# Mutating a minibinder against the At1g61320/AtMIF1 LRR domain-containing protein

The target was an At1g61320/AtMIF1 leucine-rich repeat (LRR) domain-containing protein from Asteraceae. The site lay near the C-terminal end of the sequence, around an exposed, largely hydrophobic strand and its flanking loops.

Target sequence: MRVLVFDKHFSRKFAINGALVRNGFIRIINQVLCLHKGPILKFHLYIPNISLDIFQEIDQWMLVLSRNGVKELILNNLNRRYELPSHVFSCQELTNLELHKCFFKPPLEFDGFLNLEDLYLENVNFGAKLCGTQISLPQLKALSIQSCTNVYNFNIKATKLQSLFVIACPDAMLL

Starting design, a 68-residue minibinder: KPLTEAEITLLVIAESLKSVAADKKGPDEKVTIKMDANEPGFDLLIKVKRKDLAAFIAGLEAEVRRRQ

Structure prediction before any mutation:
């Protein structure tokens, strides 16, 4: 199986049972990633509003993805704002990236995503470190920026861009 | 004077389109632009040819200056 989807319905099964929501949720995903052989083409994760230490587990899952050639990554975060680990910025095979409620703070050596065609950002904070840094997205065709903060600091080079959606971006002075 | 949500939206669009406008290949290729700034009169869905993007960008930047 090259497509891994852990959506809202998956997470609800553990919430309804109540007793081991975090452990059951994490254990199953760890088991699927452990037993998976070959490339992971798509990874879709709904991050429910549970314990703060789930982000350490998610960081490890991002590391696995970076080593397995992930092309489509969807992080649908309903928890507190997730700071993307450096592993995500190493996913150079990405063609599609969808982020919800993250900090987008790439490492200094990050120059861009060479294969990225679709970028969807909702409720993402770009942070001041991006100021003056241009991110190369040479294959980018579609960009959607919805309800993001510090977006003025997000500077891209995307000569193939065909679709640009910018919706409800609040004041950049909101840190 | 602080920028409003509408003005930020205009500037983000302008900045994101600059590299597209600078590329001279495919001058008749269209870019679909959707803008919504939660302000009356700032809902827009339009297609703009690459060759017309420089003028479109200048118009967005001029509107921000007019408001300031």
């Amino acid at each position: 199986m090259r497509v891994l989807v852990f959506d809202k319905h998956f997470s609800r099964k553990f919430a309804i049972n109540g007793a081991l929501v975090r452990n059951g949720f994490i254990r199953i995903i760890n088991q699927v990633l452990c037993l998976h052989k070959g490339p992971i083409l798509k990874f879709h994760l709904y991050i429910p509003n549970i314990s703060l230490d789930i982000f350490q587990e998610i960081d490890q899952w991002m590391l696995v993805l970076s080593r397995n050639g992930v092309k489509e990554l969807i992080l649908n975060n309903l928890n507190r704002r997730y700071e993307l680990p450096s592993h995500v910025f190493s996913c150079q095979e990405l063609t599609n990236l969808e982020l919800h409620k993250c900090f987008f703070k790439p490492p200094l050596e990050f120059d861009g995503f060479l294969n990225l065609e679709d970028l969807y950002l909702e409720n993402v904070n770009f942070g001041a470190k991006l100021c003056g840094t241009q991110i190369s997205l040479p294959q980018l065709k579609a960009l959607s920026i919805q309800s993001c903060t510090n977006v003025y600091n997000f500077n891209i080079k995307a000569t193939k861009l065909q679709s640009l959606f910018v919706i409800a971006c609040p004041d950049a002075m909101l840190l | 004077k602080p920028l409003t949500e509408a003005e930020i939206t205009l500037l983000v669009i302008a900045e994101s389109l600059k590299s597209v406008a600078a590329d001279k290949k495919g001058p008749d290729e269209k870019v679909t632009i959707k803008m919504d700034a939660n302000e009356p009169g700032f809902d827009l869905l339009i297609k703009v040819k690459r060759k017309d993007l420089a003028a479109f960008i200048a118009g967005l930047e001029a509107e921000v200056r007019r408001r300031q």

All structures here were computed, and every gain, loss or tie is likewise an estimate from calculation, not a measurement.

In the starting model, binder T32, K34 and D36 in the first strand formed backbone hydrogen bonds with target Q162, L164, V166 and A168. The binder's first helix lay alongside, covering target L161, L164 and V166. Each variant was built on the best design so far and compared with it.

## L3->I and K34->R

The complex carrying L3->I and K34->R was predicted to be far looser than the starting one. Binder L3 had only grazed target D171, whereas K34 had paired with the target strand and rested against F165 and I167. The variant could not be placed reliably on the target, so neither mutation could be singled out.

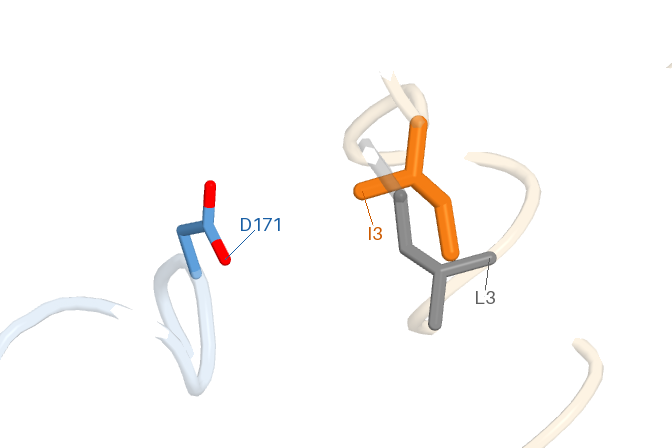
L3->I near target D171, with the variant overlaid on the earlier pose; in close-ups the old side chain is gray, the new one orange and target residues blue. Each close-up shows one of several predicted models, with close polar atoms joined by dashes; the text goes by what most predictions agree on, which may be fewer bonds.

## D36->I

Our calculations indicated that D36->I favored complex formation. Like aspartate, isoleucine made backbone hydrogen bonds with target V166 and A168 and touched I167, while binder K34 lost its contact with I167. The gain may have come from removing a charge beside a hydrophobic side chain, or from isoleucine's preference for strands. The mutation was carried forward.

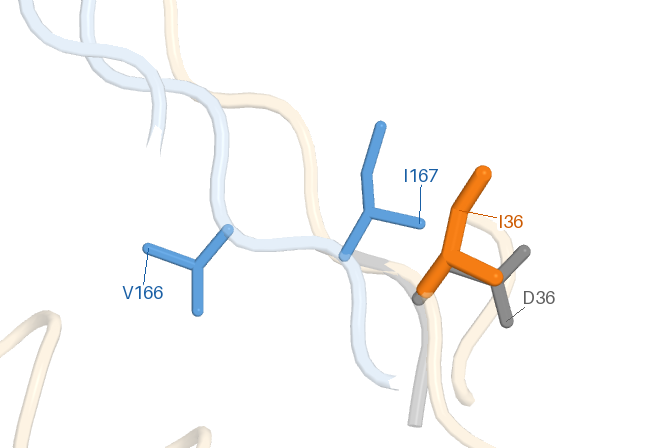
D36->I with target V166 and I167.

## V20->I and I36->Y

In predicted binding, the variant with V20->I and I36->Y fell far below the best design so far. Binder residue 20 still met target L161, and residue 36 kept its strand pairing and its contact with I167. Both side chains had grown, but the contacts did not explain the drop.

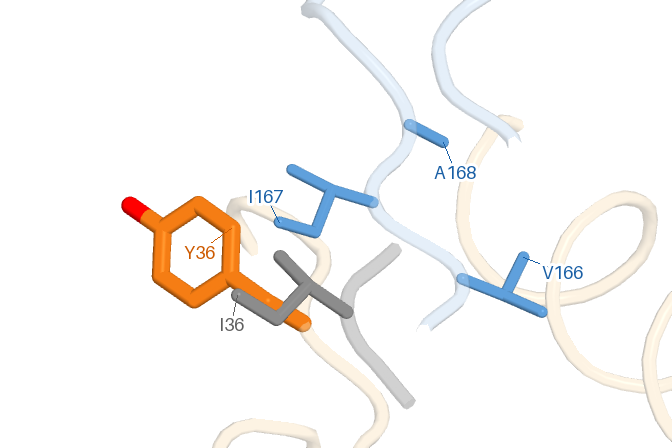
I36->Y with target V166, I167 and A168.

## T9->S

With T9->S, the modelled complex was looser. Threonine in the binder's first helix had packed against target V166, while serine only brushed I167, A168, C169 and A172. Binder E5 also lost target A168, and binder V12 lost V166. Threonine's methyl group probably helped seat this part of the helix.

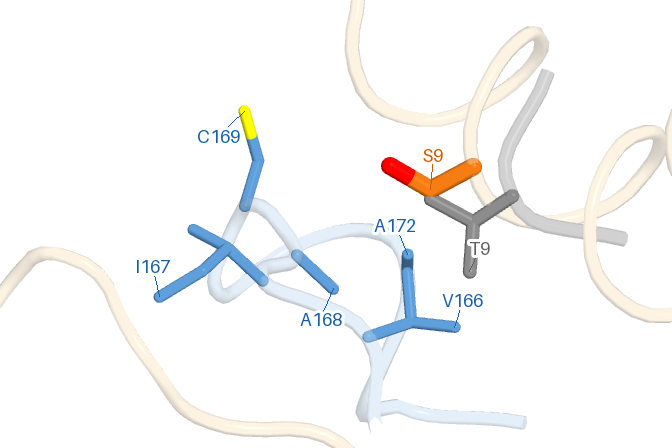
T9->S with target V166, I167, A168, C169 and A172.

## S16->P, V20->I and R50->Q

The calculations strongly disfavored combining S16->P, V20->I and R50->Q. No dependable binding mode emerged. Binder S16 and V20 had touched target L164 and L161, respectively, and R50 had hydrogen-bonded to the backbone of target T159. A mid-helix proline was a plausible cause, since it lacks the amide hydrogen a helix needs, but it was not tested alone.

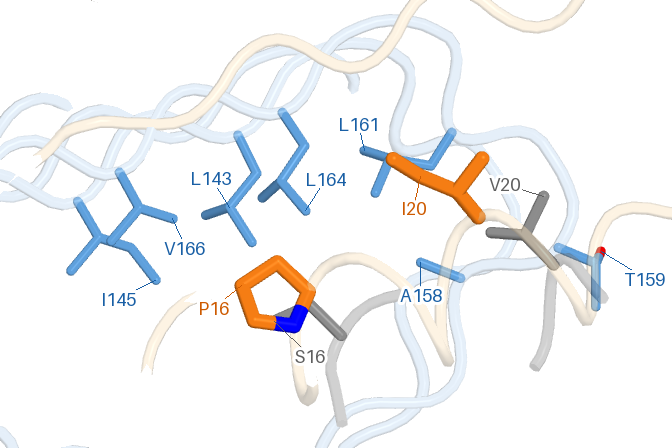
S16->P and V20->I overlaid on the earlier pose, with target L143, I145, A158, T159, L161, L164 and V166.

## L10->M and I36->N

The variant with L10->M and I36->N was predicted to outperform the best design so far. Binder residue 10 had no lasting target contact in either form. N36 preserved the backbone bonds to target V166 and A168 and the contact with I167, and binder K34 regained I167. Position 36 thus seemed not to need a hydrophobic side chain, although credit could not be divided between the mutations. Both were kept.

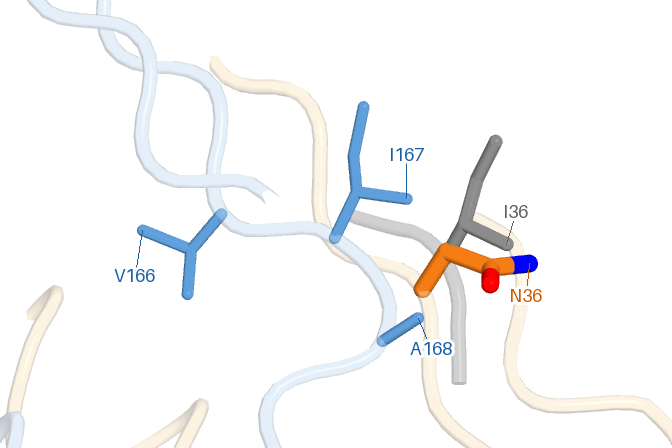
I36->N with target V166, I167 and A168.

## I33->W, M35->N and N36->L

The complex bearing I33->W, M35->N and N36->L was computed to be much looser. Its geometry was uncertain. Binder I33 and M35 had only skimmed target L164 and V166, but they sat between the residues that paired with the target. A bulky ring and a polar amide there may have disturbed the packing that supported the binder strand.

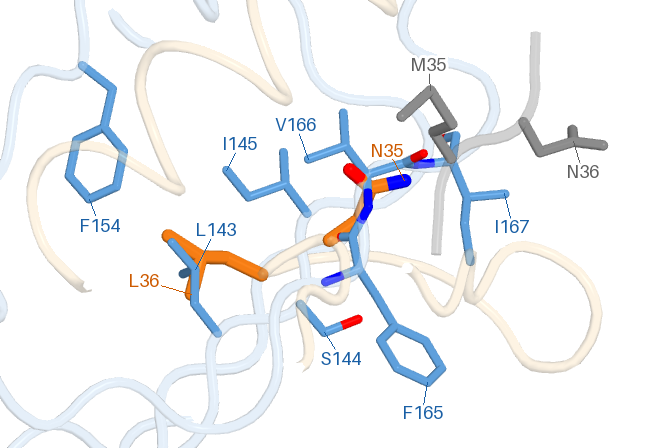
N36->L and M35->N overlaid on the earlier pose, with target L143, S144, I145, F154, F165, V166 and I167.

## K30->L and F56->Y

Our calculations indicated that K30->L with F56->Y strongly disfavored binding. The model offered no trustworthy placement. Binder K30 had made only glancing contact with target Q162, and F56 in the second helix had no persistent target contact, so the interface gave little explanation.

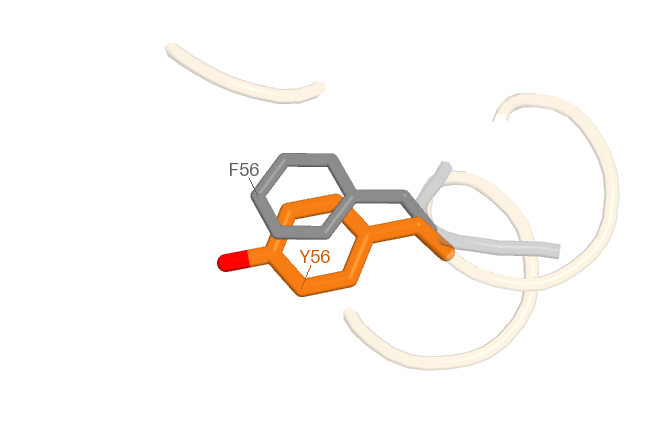
F56->Y overlaid on the earlier pose, with no target residue close enough to draw.

## E5->D, K30->R and I33->L

The variant with E5->D, K30->R and I33->L was expected to bind far less well. Binder E5 had lain against target A168, C169 and P170, while K30 and I33 were marginal contacts. Aspartate is shorter and less suited to helices than glutamate, but without a reliable model of the complex, the cause stayed open.

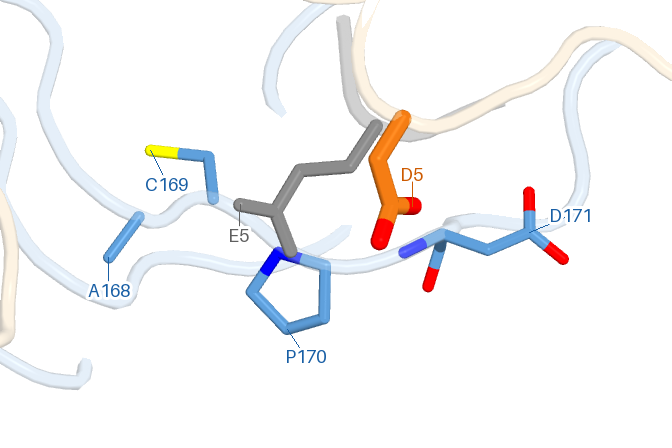
E5->D overlaid on the earlier pose, with target A168, C169, P170 and D171.

## K30->L

K30->L alone gave a looser predicted complex. Leucine grazed target Q162 just as lysine had, so the contacts did not account for it. The loss was smaller than when F56->Y had accompanied it.

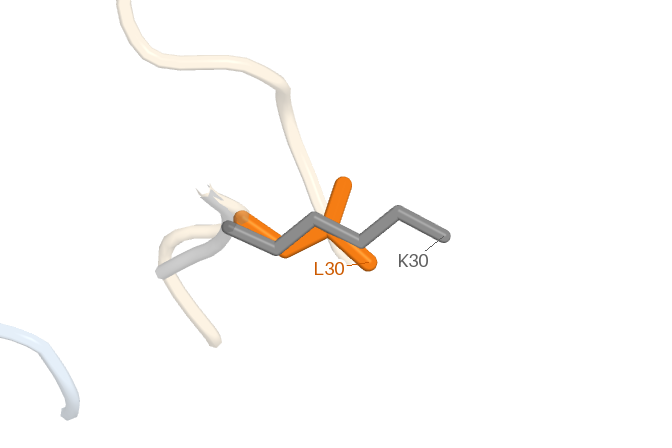
K30->L, with no target residue close enough to draw.

## S16->D and D23->S

The calculations weighed heavily against S16->D with D23->S. The binder's position became uncertain. In the best design so far, S16 touched target I156 and L164, while D23 only brushed T159. Burying a carboxylate among hydrophobic side chains is costly, making S16->D the likelier cause.

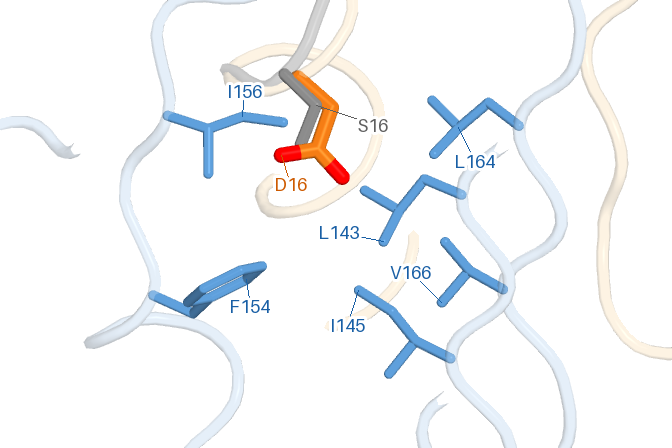
S16->D overlaid on the earlier pose, with target L143, I145, F154, I156, L164 and V166.

## E15->H

Predicted binding of the E15->H variant paralleled that of the best design so far. Glutamate had scarcely reached target N155, whereas histidine rested against it and formed a hydrogen bond. That bond may simply have replaced one with water. The mutation was not kept.

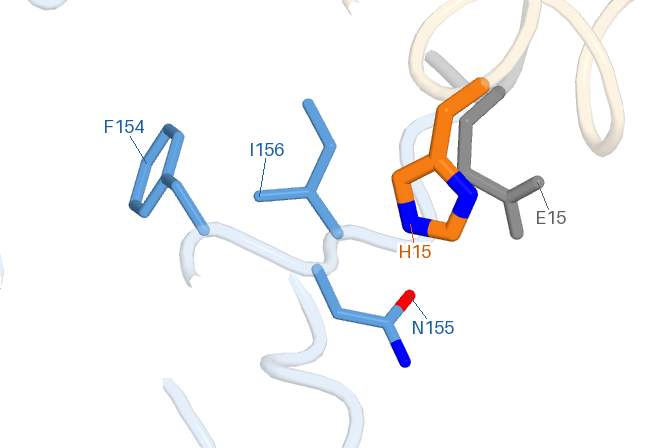
E15->H with target F154, N155 and I156.

## S16->V, L44->E and F56->Y

The complex with S16->V, L44->E and F56->Y was predicted to be tighter. Binder V16 kept serine's contacts with target I156 and L164 and also reached L143, although binder V20 lost a contact with T159. Residues 44 and 56 had no stable target contact before or after. Valine filling a hydrophobic pocket was the simplest reading, consistent with the proline and aspartate variants, but it was not isolated. All three mutations were carried forward.

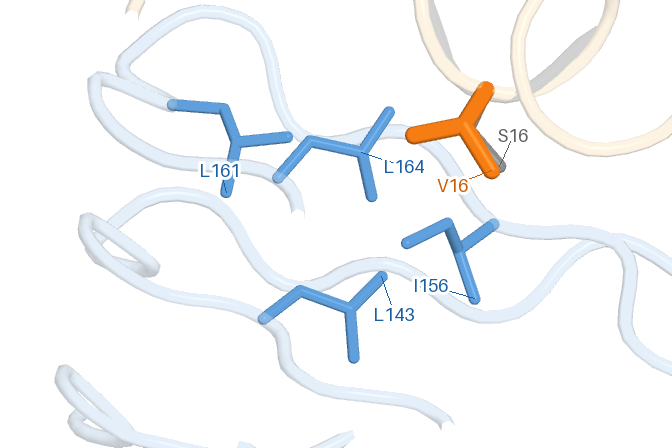
S16->V with target L143, I156, L161 and L164.

## V20->L and V31->S

Our calculations indicated that V20->L with V31->S greatly disfavored complex formation. Binder L20 touched target A158 and T159 as well as L161, S31 lost valine's contact with Q162, and the binder shifted. Its T32 gave up the backbone bonds to target Q162 and L164, while K34 bonded to Q162 and left F165. Binder M35 now met target L164, and N36 met F165, suggesting that the strand had slipped out of register.

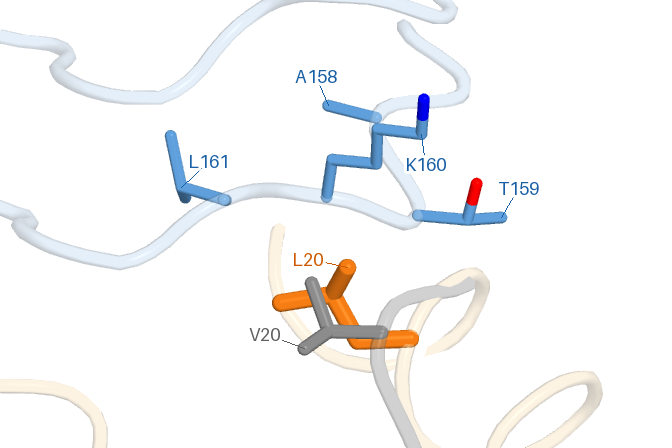
V20->L with target A158, T159, K160 and L161.

## V31->K

The V31->K variant fell far short in predicted binding. Valine had packed against target Q162, and with lysine no credible arrangement was found. As in the serine variant, losing a hydrophobic, strand-favoring residue may have unsettled the start of the binder strand.

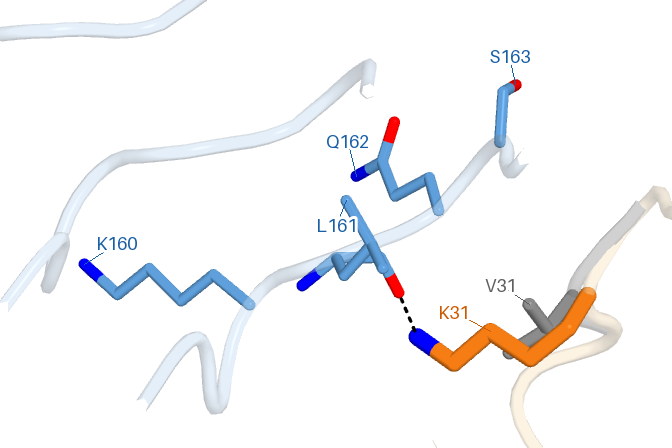
V31->K with target K160, L161, Q162 and S163.

## I8->R, V20->L and K34->V

With I8->R, V20->L and K34->V, the computed complex was far looser. Binder I8 had packed against target D171, but arginine only skimmed it and C169, despite carrying a charge opposite to aspartate's. Binder L20 traded target L161 for T159, and V34 kept the backbone pairing and F165 but missed I167. Any of these changes could have contributed.

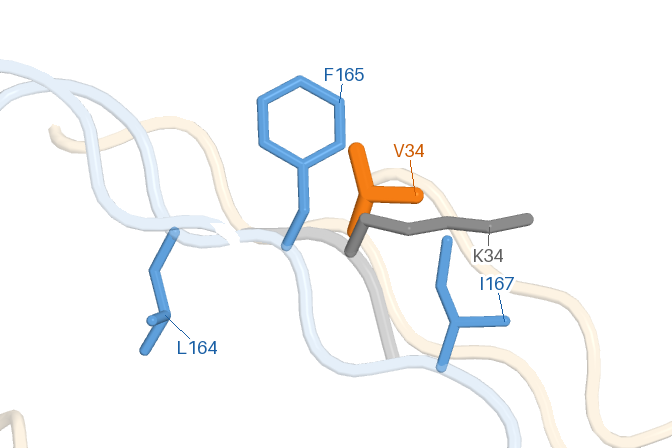
K34->V with target L164, F165 and I167.

## L17->W and T32->L

The calculations strongly disfavored L17->W with T32->L. Binder W17 added target L161 to its contact with L164, and L32 kept its backbone bonds while gaining S163. However, binder S19 lost its contact with target K157 and its hydrogen bond to A158, and V20 lost L161. The large tryptophan may have pried this end of the helix away.

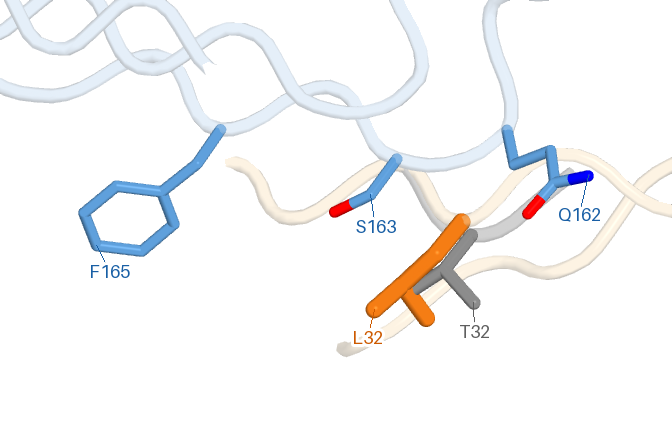
T32->L with target Q162, S163 and F165.

## K34->L

Predicted binding with K34->L roughly matched the best design so far. Leucine retained the backbone bonds to target L164 and V166 and the packing against F165 and I167. Lysine had probably contributed through its hydrocarbon stem more than its charge. The mutation was not kept.

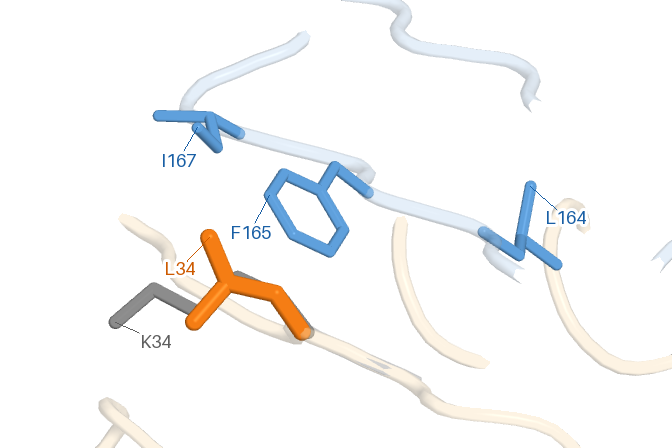
K34->L with target L164, F165 and I167.

## The final design and what the target wants

The best design overall carried L10->M, S16->V, D36->N, L44->E and F56->Y. It was predicted to bind far better than the starting design, with a confidently modelled interface.

Final sequence: KPLTEAEITMLVIAEVLKSVAADKKGPDEKVTIKMNANEPGFDELIKVKRKDLAAYIAGLEAEVRRRQ

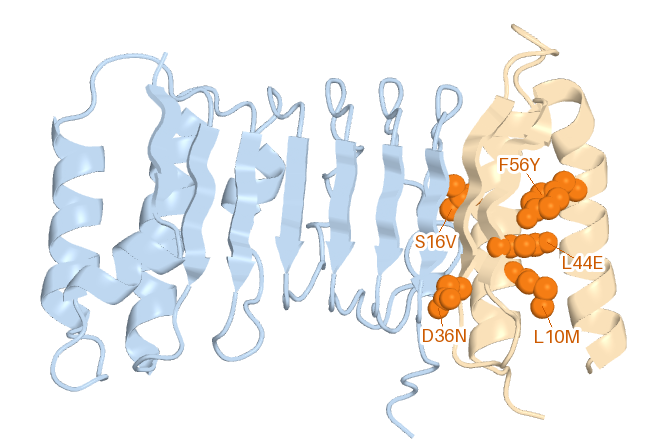
The final complex, with the target pale blue, the binder pale orange and side chains that differ from the start as orange spheres.

The predictions favored a binder strand paired in register with target Q162, L164, V166 and A168 through positions 32, 34 and 36. They preferred valine to lysine at 31, lysine to leucine at 30, and either lysine or leucine at 34. At 36, uncharged isoleucine and asparagine appeared in improved designs, while tyrosine and leucine appeared only in poor combinations.

On the binder helix, they favored close, mostly hydrophobic packing: T9, V12, I13 and L17 over target L164 and V166, V16 among L143, I156 and L164, and V20 against L161. Binder E5 and I8 covered the target loop from A168 to D171, while S19 and R50 hydrogen-bonded to the backbone of target A158 and T159.

The predictions argued against shrinking binder T9 to serine. With less certainty, because these mutations came in combinations, they also disfavored proline or aspartate at 16 and larger side chains at 17 or 20. Added contacts did not by themselves improve predicted binding, least of all when they came at the expense of the strand pairing or the seating of the helix.